A phenylalanine on a helix near the N terminus marked the binding site of the target, a DUF7344 domain-containing protein from Halobacteria. Around it lay other hydrophobic side chains, bordered by arginines and aspartates.

Target sequence: MTGRLDTGDVNQLFDLLRNPRRRYVLYYLTNHADPVEFDTLASELAAWEANDTGMTATDETVESIRTTLHHIHLPKLADTGVVTVDSESETVELCEIDGLDTFLTDTAEIEWNNQIAADD

Starting minibinder, 64 residues: SEEAEAEEEFRAMAKAAKEAFERTVEEIKEEEDEEEAEAEILFLYRLLRAFRRFLRRYFRRRRQ

Co-folded model of the target and the binder:
């Protein structure tokens, strides 16, 4: 039976979700049914961070994020079984785990509501 | 019964999630100042509650 969570995956969950880049990747993937290229993720993440800080994304920043995604974040996400990484096509997609997309949508909503409460 | 097995699996996974949450909270308190830690811990606590809801749906759907 594929797509089953186990206690090992859960043990890593909160450490995985502490990192805002990993959260953004998961949110992006929940909104895209097809596999997403590493380059696309890097560009989107760079744009997101630039908008959040009021800075402009540079090619150097995009390349740095791509490297970090490739060597750190995507492997961690894949190890927990929430994404599948295809090194040949350099793409990533959300795993088909019953209810995962709903959980990530709830997570994004919680994060957005926290931002509203903080602005008060 | 199948309901009893699903409940047992839910409780085991929910316990694992709570333990993972508690370990992460300890790390945050060691790494960050008080204000940043409180905000992040609140976010993660809400996430834990959302995850428990997910687990209920997940194990309910696994019933036959």

Every structure and every effect on binding described here came from computation, not experiment.

Both binder helices met that phenylalanine, target F14. The first also ran past target V10, N11 and R18, while the second covered target L5, F103 and I110. Each mutant was compared with the baseline, the best design at that point.

Substitution of F to G at position 54 gave predicted binding on par with the baseline, and was not kept. The ring, on the second helix, had rested against target L5, G99 and F103, whereas glycine made no lasting contact. Phenylalanine apparently contributed less here than its contacts suggested.

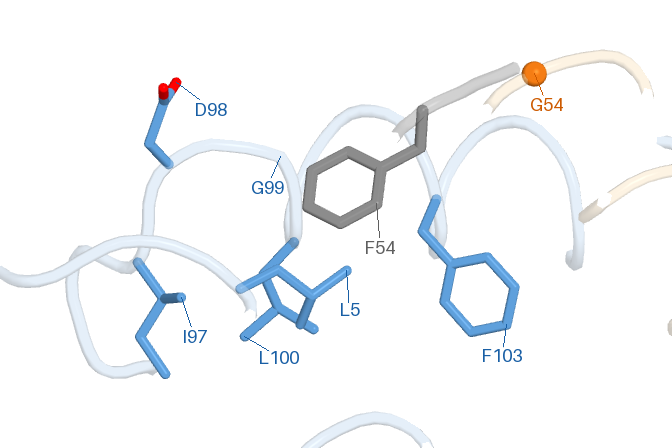
F to G at position 54, with the old side chain in gray, the new residue in orange and target residues including L5, G99 and F103 in blue. These views use one predicted model apiece and draw its polar contacts as dashes; the text counts only contacts that most of the models share.

The mutant with T to I at position 24 was essentially no different from the baseline in modelled binding, and was set aside. Isoleucine retained the first helix's contacts with target F14 and R18 and added D15. Binder A17 and F51 gained contact with target F14 as binder F21 lost it, suggesting that packing was merely redistributed.

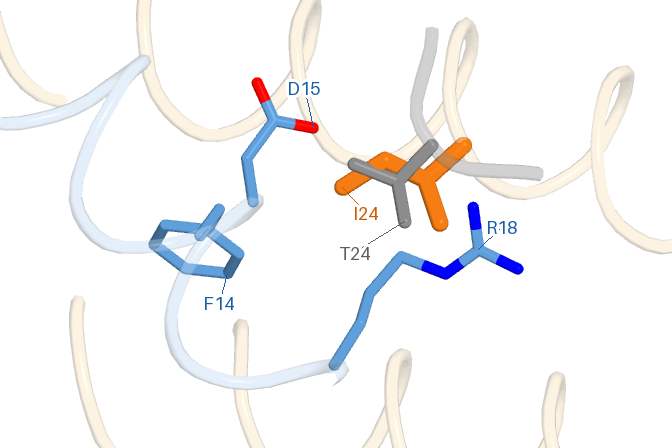
T to I at position 24, beside target F14, D15 and R18.

In the model, R to L at position 23 with Y to Q at position 58 appeared to leave the binder worse at binding. Binder R23 had only grazed target N11, while Y58, late in the second helix, had leaned on target D98. The mutant could not be placed reliably, and neither substitution could be blamed alone.

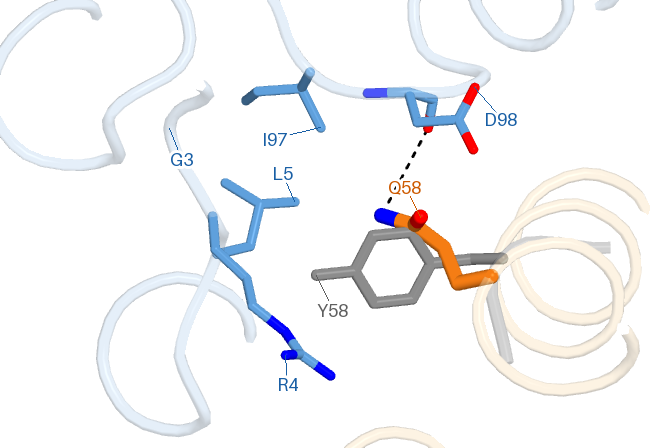
Y to Q at position 58, near target L5, I97 and D98.

Introducing F to H at position 43 lowered predicted binding. This second-helix phenylalanine had lain against target R23, I110 and E111. Histidine formed a hydrogen bond to target R23 and still touched E111, but lost I110, and several first-helix contacts also lapsed. The new bond probably did not repay the lost hydrophobic packing.

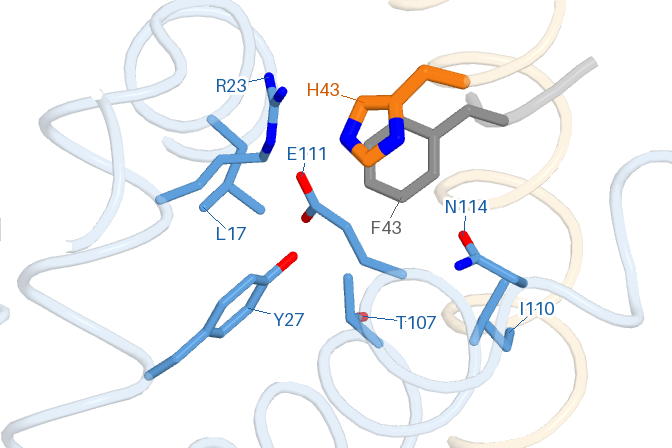
F to H at position 43, with target R23, I110 and E111.

According to the model, L to F at position 47 likely diminished binding. The leucine had reached from the second helix to target L17 and T107. No dependable bound structure emerged for the mutant, but a larger, rigid ring may have fitted this space poorly.

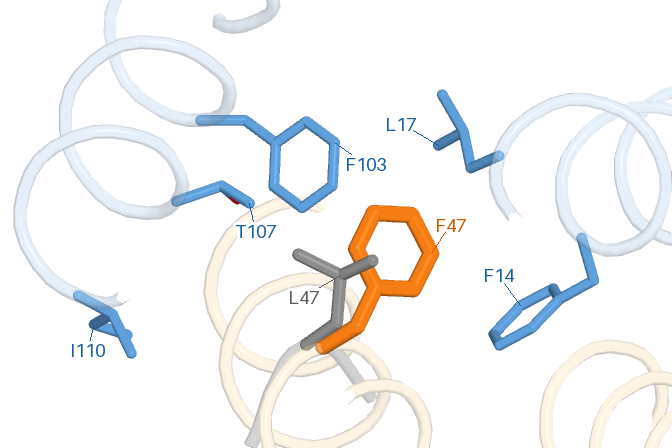
L to F at position 47, among target F14, L17, F103 and T107.

With F to Q at position 51 and R to K at position 57, the mutant was predicted to bind far less strongly than the baseline. Binder F51 had nestled among target V10, L13 and F103, whereas binder R57 had scarcely reached target T102. A polar amide in that hydrophobic patch seemed the likelier cause, although the substitutions were not separated and the mutant's placement was uncertain.

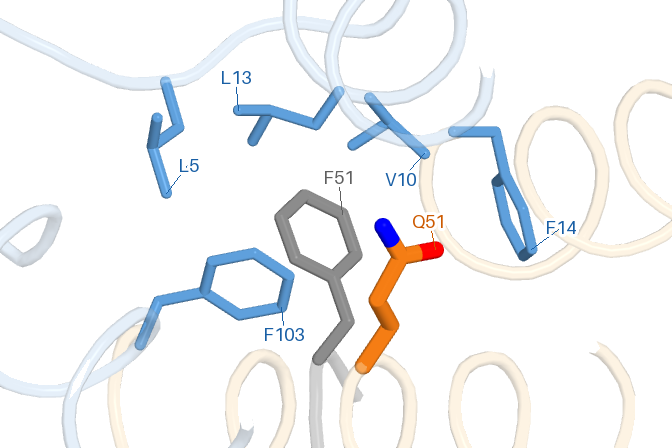
F to Q at position 51, facing target V10, L13 and F103.

For R to Q at position 46, computed binding was stronger than that of the baseline, and this mutant became the new baseline. Both side chains extended from the second helix to touch target I110 and hydrogen-bond to N114, so the contacts did not explain the gain. A shorter, uncharged side chain may have made the same interactions at lower cost.

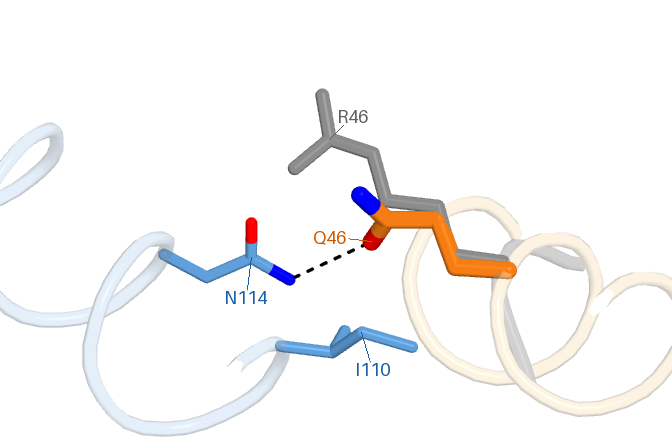
R to Q at position 46, beside target I110 and N114.

The mutant with L to V at position 48 was a far weaker predicted binder than the baseline. Valine still touched target F14 from the second helix, but binder F21 and T24 lost that ring as A17 gained it. Being shorter, beta-branched and less suited to a helix, valine may have disturbed how the helices closed around target F14.

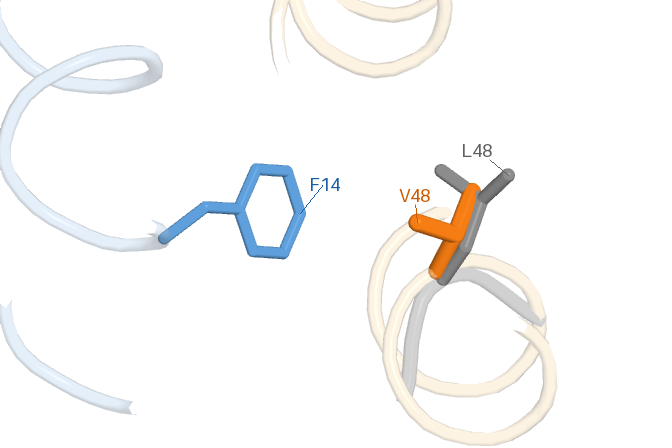
L to V at position 48, next to target F14.

In the model, I to V at position 28 with F to M at position 51 appeared to worsen binding. Valine, late in the first helix, largely withdrew from target R18, and binder E32 lost its salt bridge to that arginine. Methionine kept target L13 and F103 and exchanged V10 for F14. The effects of the two substitutions could not be separated.

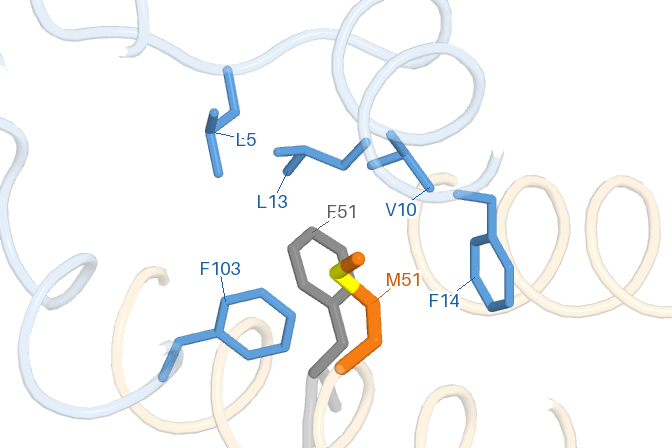
F to M at position 51, among target V10, L13, F14 and F103.

Introducing T to R at position 24 and Q to L at position 46 sharply lowered predicted binding and left the bound arrangement unresolved. Threonine had sat against target F14 and R18, so arginine may have brought crowding and charge repulsion. Leucine, for its part, could not reproduce the glutamine's hydrogen bond to target N114. Either substitution could have contributed.

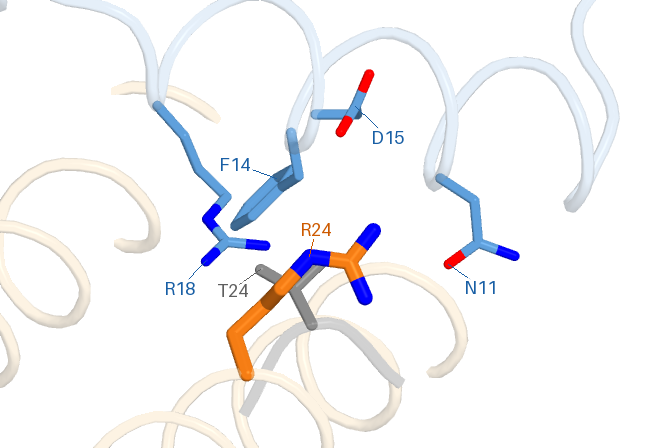
T to R at position 24, near target F14, D15 and R18.

By the model's account, T to A at position 24 with F to M at position 51 likely enhanced binding, and both were carried forward. Alanine kept target R18 but released F14, while methionine again traded target V10 for F14. Binder A16 gained a backbone hydrogen bond to target N11, and binder E27 a salt bridge to target R18. The small alanine may have let the first helix settle differently, but methionine had also appeared in a losing pair, and neither substitution was tested alone.

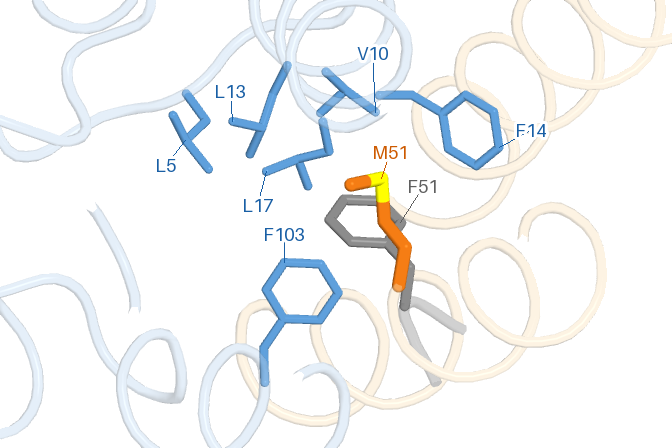
F to M at position 51, with target L13, F14, L17 and F103.

With M to A at position 13 and I to V at position 28, the mutant was expected to bind more strongly than the baseline, and replaced it. Methionine, on the first helix, had covered target D6, T7 and V10, while alanine only brushed T7 and V10. Position 28 hardly reached target R18 before or after. No new contact accounted for the gain, and the same valine had earlier belonged to a losing pair.

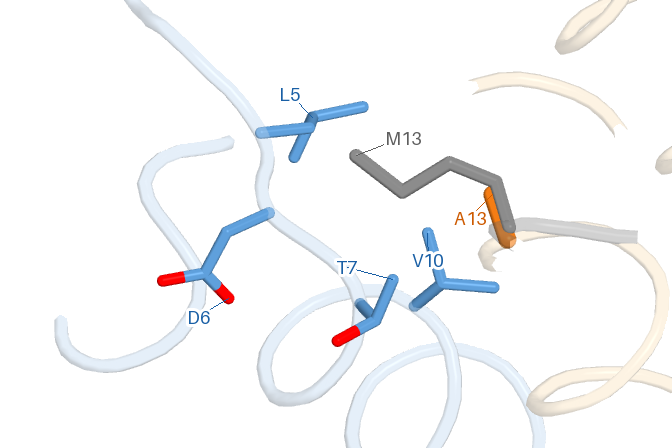
M to A at position 13, beside target D6, T7 and V10.

For F to Y at position 21, modelled binding was about level with that of the baseline, which stayed in place. Either ring met target F14 from the first helix, and the added hydroxyl found no evident partner on the target.

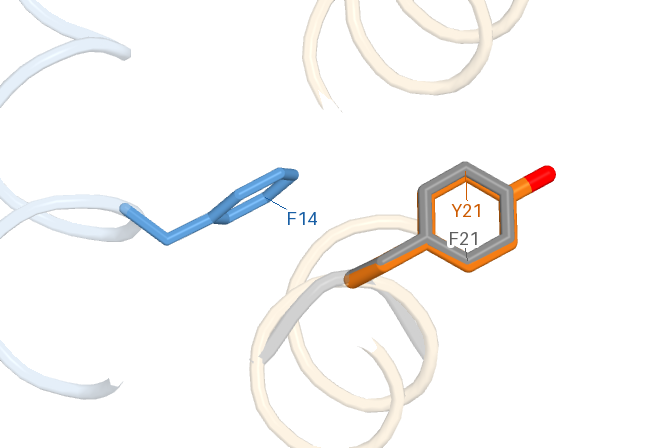
F to Y at position 21, next to target F14.

The mutant with Y to E at position 58 was predicted to be a much weaker binder than the baseline. By this stage the tyrosine lay against target L5 and I97 and hydrogen-bonded to the L5 backbone. Glutamate made only glancing contacts. It probably suffered both from losing the ring's interactions and from bringing negative charge near target D98.

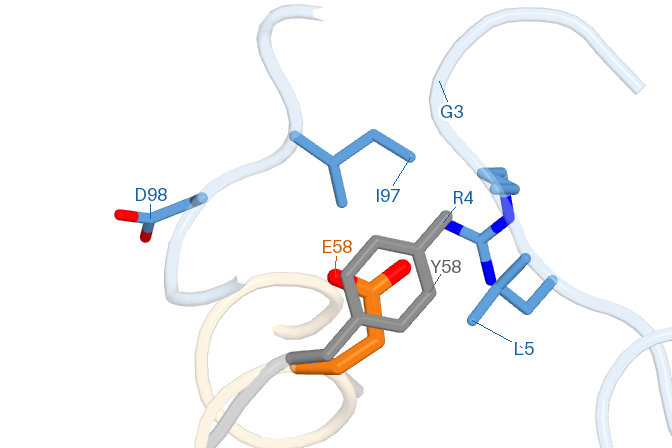
Y to E at position 58, near target R4, L5, I97 and D98.

In the model, E to S at position 19 with F to L at position 21 appeared to leave binding no better or worse, and neither was retained. Position 19 remained at the fringe of target N11, and leucine took over the contact with target F14, while binder F43 lost target E111. Position 21 thus seemed not to require an aromatic ring.

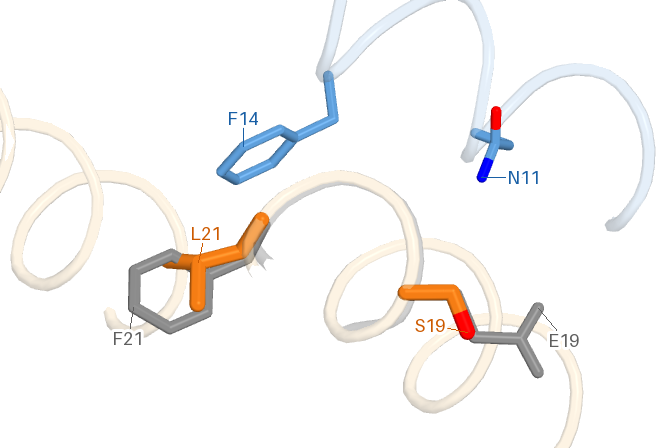
F to L at position 21 and E to S at position 19, with target N11 and F14.

Introducing F to W at position 54 raised predicted binding and gave a new baseline. Tryptophan kept target L5, G99, L100 and F103, exchanged I97 for L13, and hydrogen-bonded to the backbone of D98. Binder Y58 also gained contact with target D98. Since glycine had matched phenylalanine in the starting design, the benefit plausibly came from features peculiar to the indole, namely its longer reach and its NH donor.

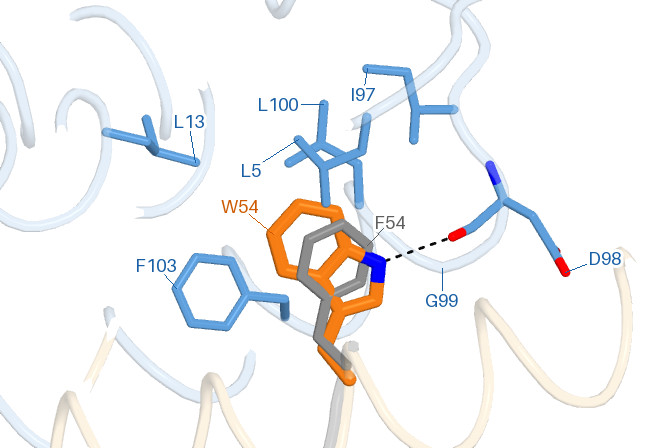
F to W at position 54, among target L5, L13, D98, L100 and F103.

The model indicated that A to P at position 50 likely diminished binding greatly. Both residues touched target F103, but binder L47 shifted from target F103 to T107, and binder A16 lost target T7. Proline lacks the backbone NH needed within a helix and probably distorted the second one, a cost that added contacts with target R18 did not offset.

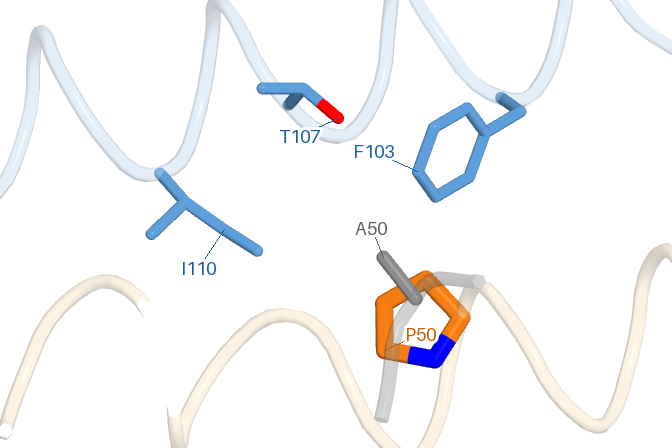
A to P at position 50, beside target F103, T107 and I110.

With Q to R at position 46 and W to F at position 54, the mutant was computed to bind less strongly than the baseline. Arginine kept target I110 but lacked the hydrogen bond to N114, and phenylalanine gave up target L13 and the bond to the D98 backbone. New salt bridges, from binder R23 to target D15 and binder R57 to target D98, did not compensate. This double reversion agreed with the earlier single substitutions.

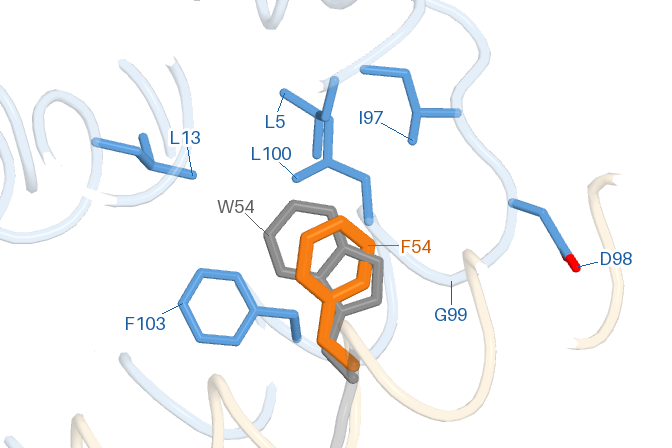
W to F at position 54, with target L5, L13, D98 and F103.

For F to Y at position 43 with L to F at position 44, predicted binding was far weaker than that of the baseline. Binder F43 had fitted against target R23, T107 and I110, and binder L44 against target F14. Enlarging both neighbors may have overcrowded the interface, but without a trustworthy structure the cause remained open.

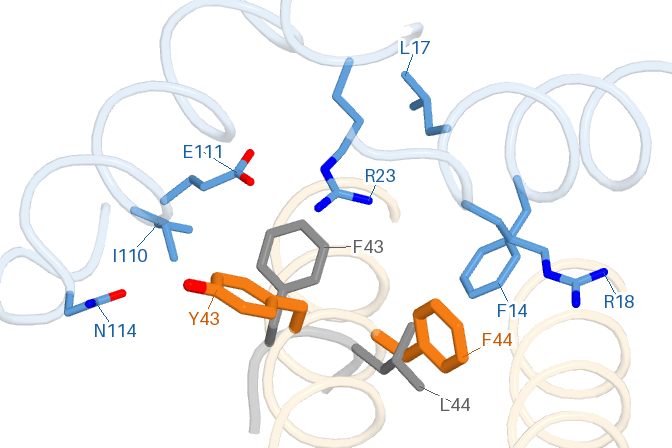
F to Y at position 43 and L to F at position 44, near target F14, R18, R23 and I110.

The best design overall was the one obtained with F to W at position 54. It differed from the start in carrying A13, A24, V28, Q46, M51 and W54, and it was predicted to bind far better, with a confidently modelled interface.

Final sequence: SEEAEAEEEFRAAAKAAKEAFERAVEEVKEEEDEEEAEAEILFLYQLLRAMRRWLRRYFRRRRQ

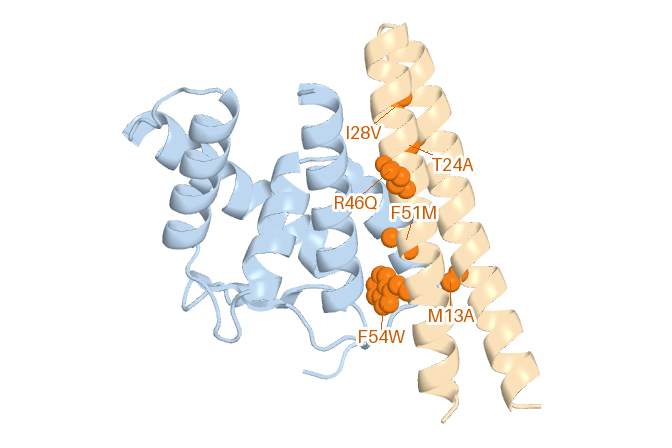
The final complex, with the target in pale blue, the binder in pale orange and side chains that differ from the start as orange spheres.

Taken together, the predictions favored a hydrophobic second-helix face spanning target F14 and F103, built from binder L44, L47, L48, A50 and M51. Leucine was preferred to phenylalanine at position 47 and to valine at 48. At one end of this face, the target's I110 and N114 were best served by phenylalanine at binder position 43 and a neutral, hydrogen-bonding glutamine at 46. At the other, the target's loops suited binder W54 and Y58, aromatic residues that combined packing with hydrogen bonds to the backbone.

On the binder's first helix, the predictions favored small residues at positions 13 and 24, though only as parts of paired substitutions, and accepted phenylalanine, tyrosine or leucine at 21. They disfavored proline at 50, glutamate at 58 and histidine at 43. With less certainty about the individual cause, they also weighed against glutamine at 51 or 58, arginine at 24, leucine at 46, and added bulk at 43 and 44.